# Mutations of a nanobody modelled against Pseudomonas FlhE

The surface that the nanobody covered on the Pseudomonas flagellar protein FlhE was formed by β-strands and neighbouring loops, and was rich in aromatic and other nonpolar side chains. All structures and binding outcomes described here were computed, not measured.

Target sequence: MVINMLKTFAFAMTATGLAVFSTTASAGEYQSSVMLPAVFAKNYDYTAYLPVKGSPPSNVNISNVTWNWSVVGWPDQFSVRLCAGTASNCIDVSRQRSSSTNSFFAHNPNKQFFYILRAGTNTLVPVGGQEGKITVQW

Starting nanobody: QVQLVQSGGGLVQAGGSLRLSCAASVRLSDLIPMGWYRQAPGKQRELVADIARDGRTLYADSGKGRFTISRDNAKNTVYLQMNRLKPEDTAVYYCHAYSPRFRGGMAWGQGTQVTVSS

Residues were numbered sequentially along each chain, not by an antibody scheme. In the starting model, the nanobody's CDR1 lay against target F40, A41 and Y44, its CDR2 against A38, F40 and P126, its CDR3 against P37, Y46 and T47, and its framework against M35. All mutations were in the nanobody. Each mutant was made from and compared with the template, the best design up to that point.

## P33S, R56K and L58W

As a result of P33S, R56K and L58W, predicted affinity toward the target was gained. In CDR2, L58 had touched only target P126, whereas the broad indole of W58 also reached F40, V72 and G128. S33 in CDR1 and K56 in CDR2 still packed against target F40, although the hydrogen bond from R56 to its backbone was lost. Framework R45 also met target M35. Wider coverage by tryptophan was a plausible source of the gain, but the mutations were not tested separately. This mutant became the template.

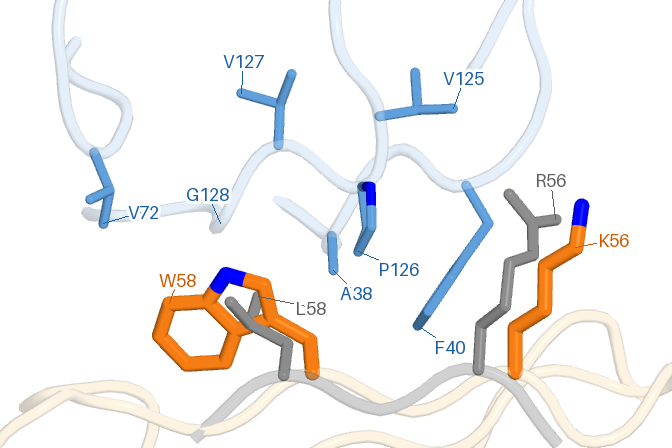
L58W and R56K are shown with target F40, V72, P126 and G128, with old side chains in gray, new ones in orange and target residues in blue. Here and below, any dashes link polar atoms that lie close in one sampled model; a bond that most other predictions lack is treated as absent in the text.

## I32V and G105P

The predicted effect of I32V and G105P on binding was detrimental. Position 32 in CDR1 grazed target Y44 and Y46 as either isoleucine or valine. In CDR3, G105 had lightly touched target T47 and Y49, and proline was similarly marginal beside Y49 and P51. These weak contacts did not explain the loss, although proline may have constrained the loop. Neither mutation was kept.

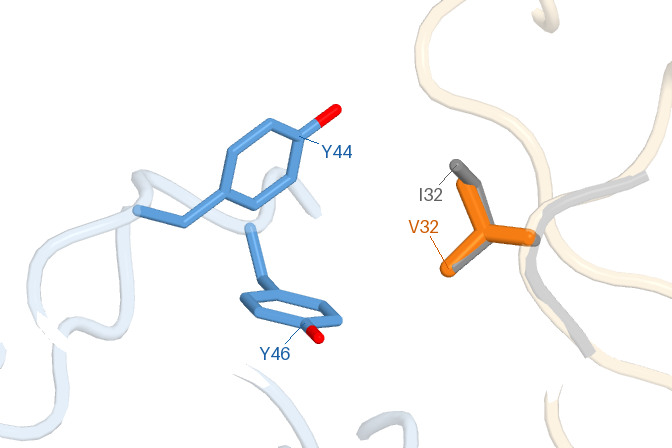
I32V is shown with target Y44 and Y46.

## D50N

For D50N, the model expected binding to fall sharply. D50 in CDR2 had packed against target A38 and F40, but the mutant could not be placed reliably on the target. Asparagine is nearly the same size as aspartate and lacks its charge, which suggested that the carboxylate mattered. No salt bridge to the target was seen, so its role remained unclear. The template kept D50.

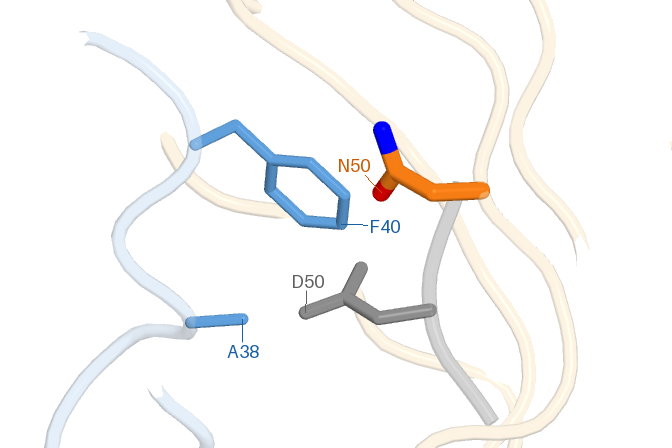
D50N is shown with target A38 and F40.

## D50F

As a result of D50F, much of the predicted affinity was lost. An aromatic ring might seem suited to target A38 and F40, the nonpolar neighbours of D50, yet no dependable binding mode emerged. As with asparagine, removal of the carboxylate was a possible cause, here perhaps compounded by bulk. The mutation was discarded.

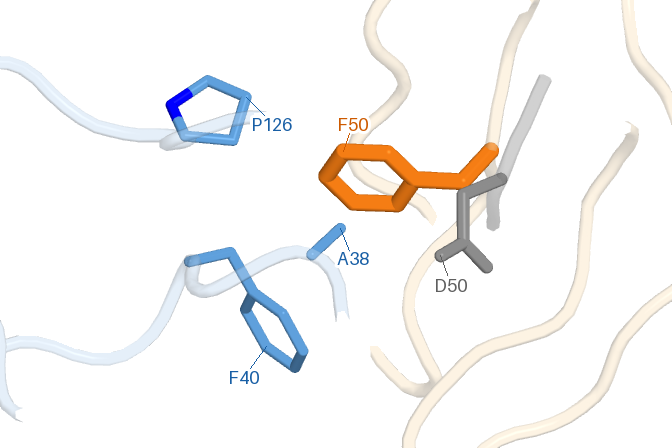
D50F is shown with target A38, F40 and P126.

## L31I and G104Q

The effect of L31I and G104Q on modelled binding was favorable. In CDR3, G104 had only brushed target Y49, whereas the longer glutamine formed a hydrogen bond with target Q112, a natural pairing of two amides. Position 31 in CDR1 had no persistent target contact in either the template or the mutant. The new bond may have helped, but an indirect effect of I31 could not be excluded. Both mutations entered the template.

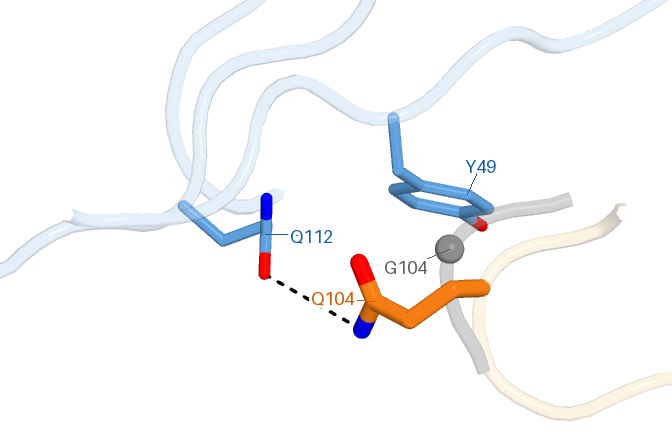
G104Q is shown with target Y49 and Q112.

## G105A

For G105A, the model expected a steep fall in binding. G105 in CDR3 had made only glancing contact with target Y49, yet adding a methyl group left the position of the whole nanobody uncertain. The contacts offered no explanation for so large an effect, and the template was unchanged.

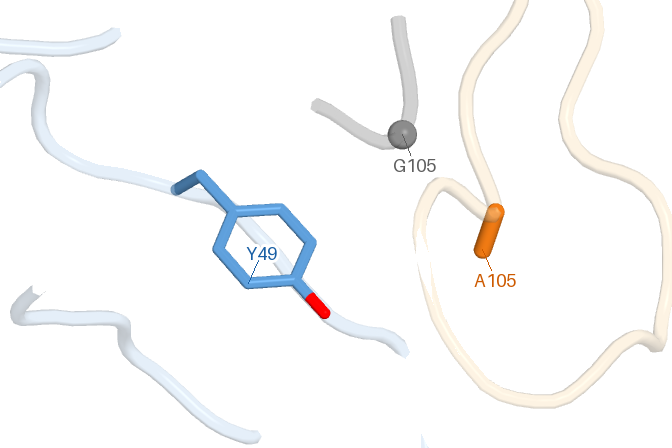
G105A is shown with target Y49.

## D50P, A52P and Q104Y

As a result of D50P, A52P and Q104Y, predicted affinity dropped substantially. In the template, D50 and A52 of CDR2 both rested on target F40, and Q104 was hydrogen-bonded to target Q112. The mutant yielded no trustworthy complex. Two prolines may have distorted CDR2, and other replacements of D50 had been damaging alone, so little could be inferred about Y104. None of the mutations was retained.

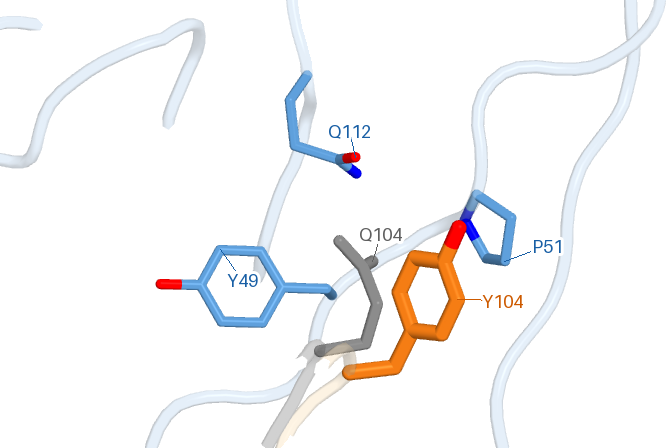
Q104Y is shown with target Y49, P51 and Q112.

## K56S, F102Y and Q104G

The predicted effect of K56S, F102Y and Q104G on binding was neutral. S56 touched target F40 as lysine had, and position 102 in CDR3 formed no lasting target contact with either ring. Returning position 104 to glycine exchanged the bond to target Q112 for a faint contact with Y49, while nanobody Y98 gained packing against target T47. Either the Q112 bond contributed little or the other changes offset its loss. The template stayed as it was.

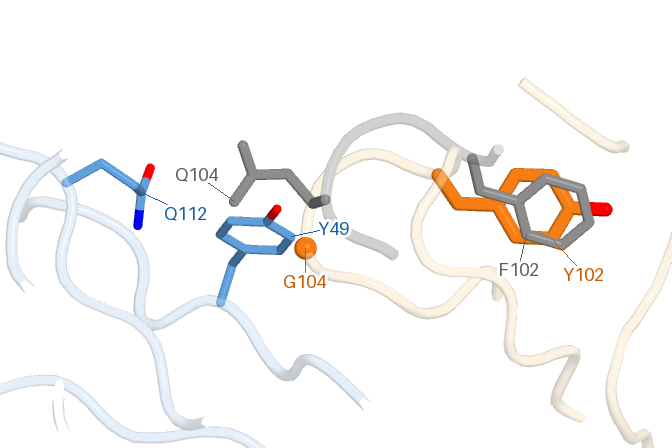
Q104G and F102Y are shown with target Y49 and Q112.

## G105Y

For G105Y, the model expected binding to rise markedly. Where glycine had only skimmed target Y49, tyrosine packed against both T47 and Y49, and the gain could be assigned to this single CDR3 mutation. The ring presumably covered surface that glycine, alanine and proline were too small to bury, although this did not account for the severe loss with alanine. The mutant became the template.

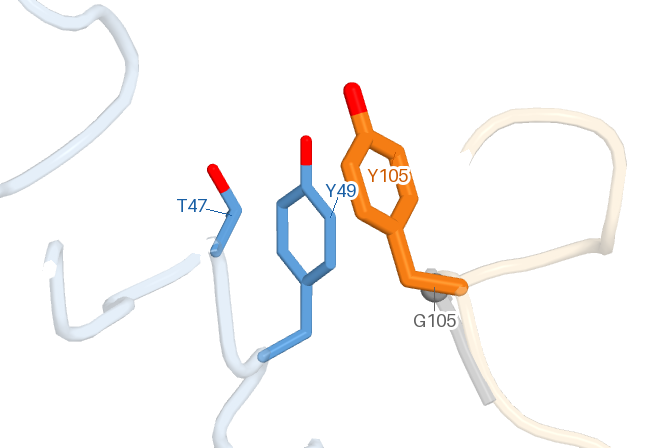
G105Y is shown with target T47 and Y49.

## I51L, A52G and Y98L

As a result of I51L, A52G and Y98L, a large loss of affinity was predicted. In CDR2, I51 had been at the fringe of target F40 and A52 had packed against it. Y98 in CDR3 had lain against target P37 and Y46 and hydrogen-bonded to the T47 backbone. The mutant had no well-defined placement. Leucine lacks the ring and hydroxyl of tyrosine, and glycine the methyl of alanine, so either change could have contributed. All three mutations were dropped.

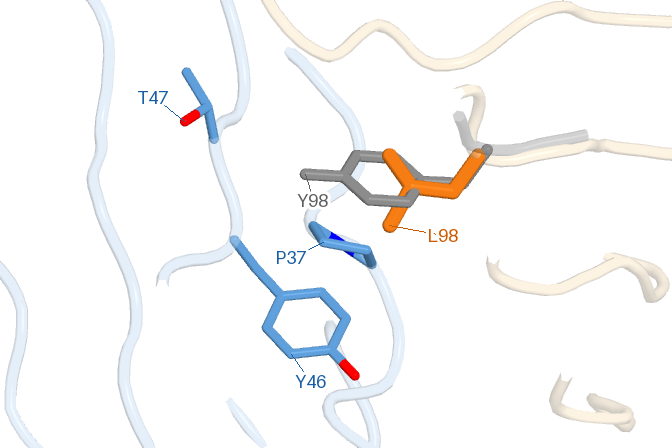
Y98L is shown with target P37, Y46 and T47.

## A52L and M106P

The effect of A52L and M106P on predicted binding was strongly detrimental. M106 in CDR3 had packed against target V34 and P37, whereas the shorter proline only grazed V34 and M35. L52 still met target F40, but the nanobody shifted: its S33 lost F40, and framework Y37 lost both target M35 and a hydrogen bond to the L36 backbone. New contacts, from nanobody L47 to F40 and from Y98 to the target D45 backbone, evidently did not compensate. The template was retained.

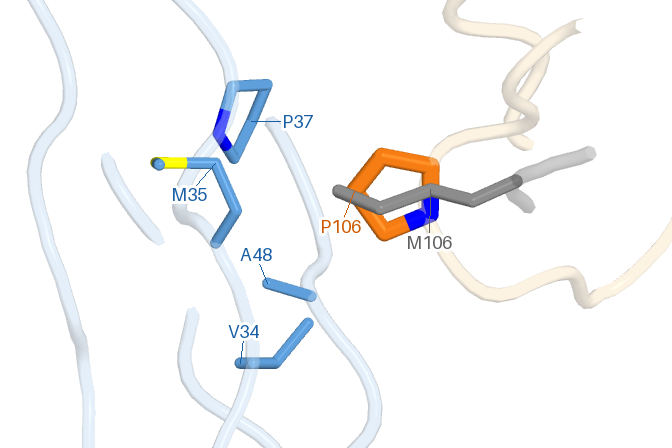
M106P is shown with target V34, M35 and P37.

## W58Y, R103Y and Y105G

For W58Y, R103Y and Y105G, the model expected binding to fall. The smaller ring of Y58 kept target F40, P126 and G128 but no longer reached V72. Glycine at 105 gave up the packing on target T47 and Y49, leaving a slight touch on Y49. Position 103 in CDR3 had no stable target contact before or after. Reversal of G105Y probably accounted for much of the loss, and the cost of W58Y could not be separated. The mutant was set aside.

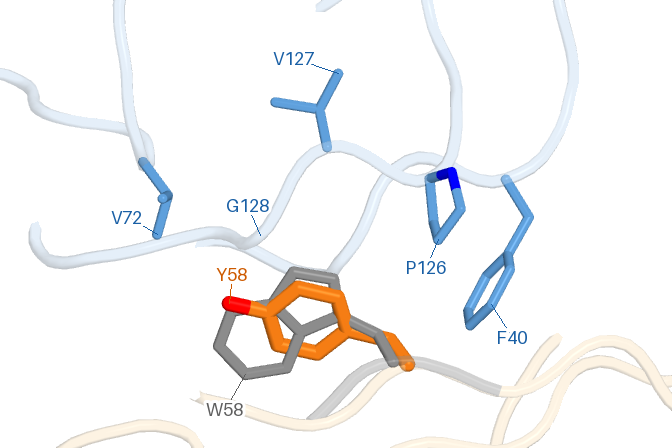
W58Y is shown with target F40, V72, P126 and G128.

## A52I

As a result of A52I, predicted affinity was greatly reduced. Isoleucine contacted target F40 as alanine had, and nanobody L47 also reached F40. However, S33 lost that ring, and framework Y37 lost target M35 and its bond to the L36 backbone. The same contacts had disappeared in the mutant carrying A52L, suggesting that a larger side chain at this CDR2 position disturbed the seating of the nanobody. A52 was kept.

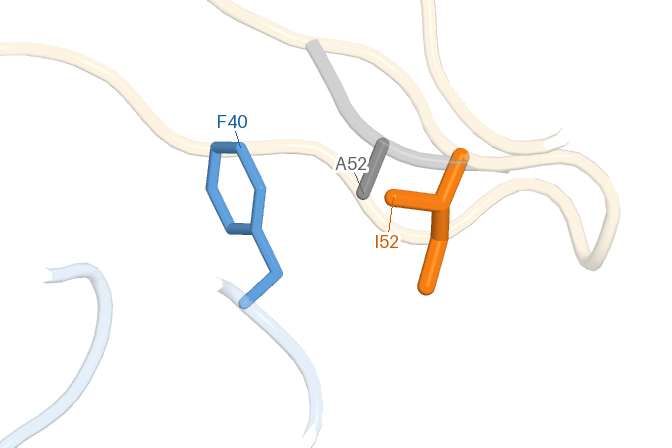
A52I is shown with target F40.

## A52M, T57Y and Y98I

The modelled effect of A52M, T57Y and Y98I on binding was severely detrimental. T57 in CDR2 had only skirted target F40 and P126, while A52 had packed on F40 and Y98 had engaged P37, Y46 and T47. No convincing complex was obtained. Crowding at 52 and removal of the tyrosine at 98 were both plausible causes, and the effect of T57Y was unknown. The template did not change.

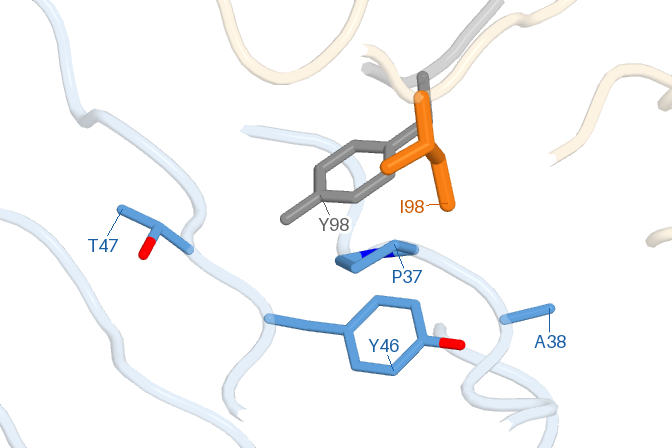
Y98I is shown with target P37, A38, Y46 and T47.

## D50I

For D50I, the model expected binding to fall considerably. Isoleucine kept target F40 and exchanged A38 for P126, and nanobody L47 gained A38 and P126. Elsewhere, S33 lost F40, and the hydrogen bonds from framework Y37 to the target L36 backbone and from framework Q44 to target E131 disappeared. Together with the other replacements, this suggested that aspartate helped to maintain the arrangement of the wider interface. The mutation was not adopted.

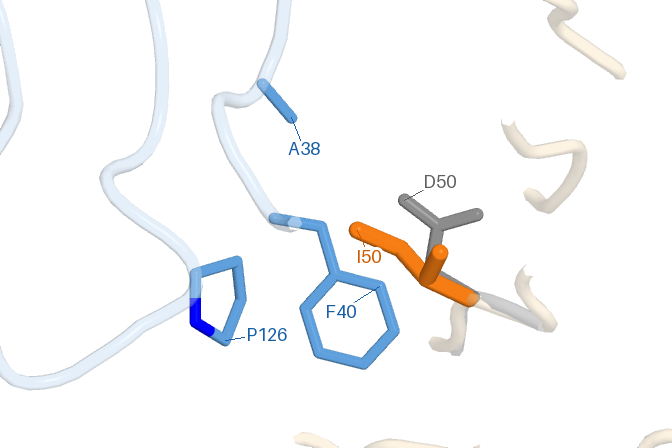
D50I is shown with target A38, F40 and P126, with the old nanobody laid onto the new pose.

## Final design and predicted preferences of FlhE

The best design was the template produced by G105Y, which also carried L31I, P33S, R56K, L58W and G104Q. It was predicted to bind far better than the starting nanobody, and its interface was modelled with confidence.

Final nanobody: QVQLVQSGGGLVQAGGSLRLSCAASVRLSDIISMGWYRQAPGKQRELVADIARDGKTWYADSGKGRFTISRDNAKNTVYLQMNRLKPEDTAVYYCHAYSPRFRQYMAWGQGTQVTVSS

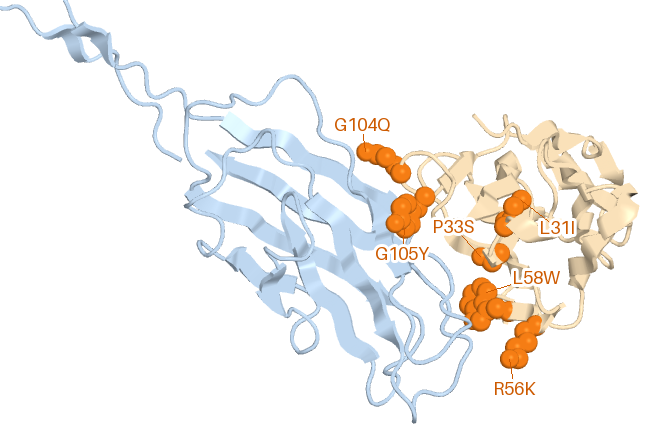
The whole final complex is shown with FlhE in pale blue, the nanobody in pale orange and side chains that differ from the start as orange spheres.

The predictions favored a binder that surrounded target F40, here with S33, D50, A52, K56 and W58. Aspartate was preferred at 50 and the small alanine at 52, whereas 56 appeared to accept serine. Large aromatics suited the nearby surfaces, most clearly Y105 on target T47 and Y49. W58 over target V72, P126 and G128, and Y98 against P37, Y46 and T47, were also favored, though they were varied only in combination.

Nanobody M106 supplied nonpolar packing on target V34 and P37, and framework Y37, R45 and W108 covered target M35. Hydrogen bonds from Y37 to the target L36 backbone and from Q44 to E131 supported this arrangement, while the value of the bond from Q104 to target Q112 remained uncertain. The predictions argued against replacing D50, enlarging A52 or placing a small residue at 105, and, more tentatively, against aliphatic residues at 98 or proline at 106.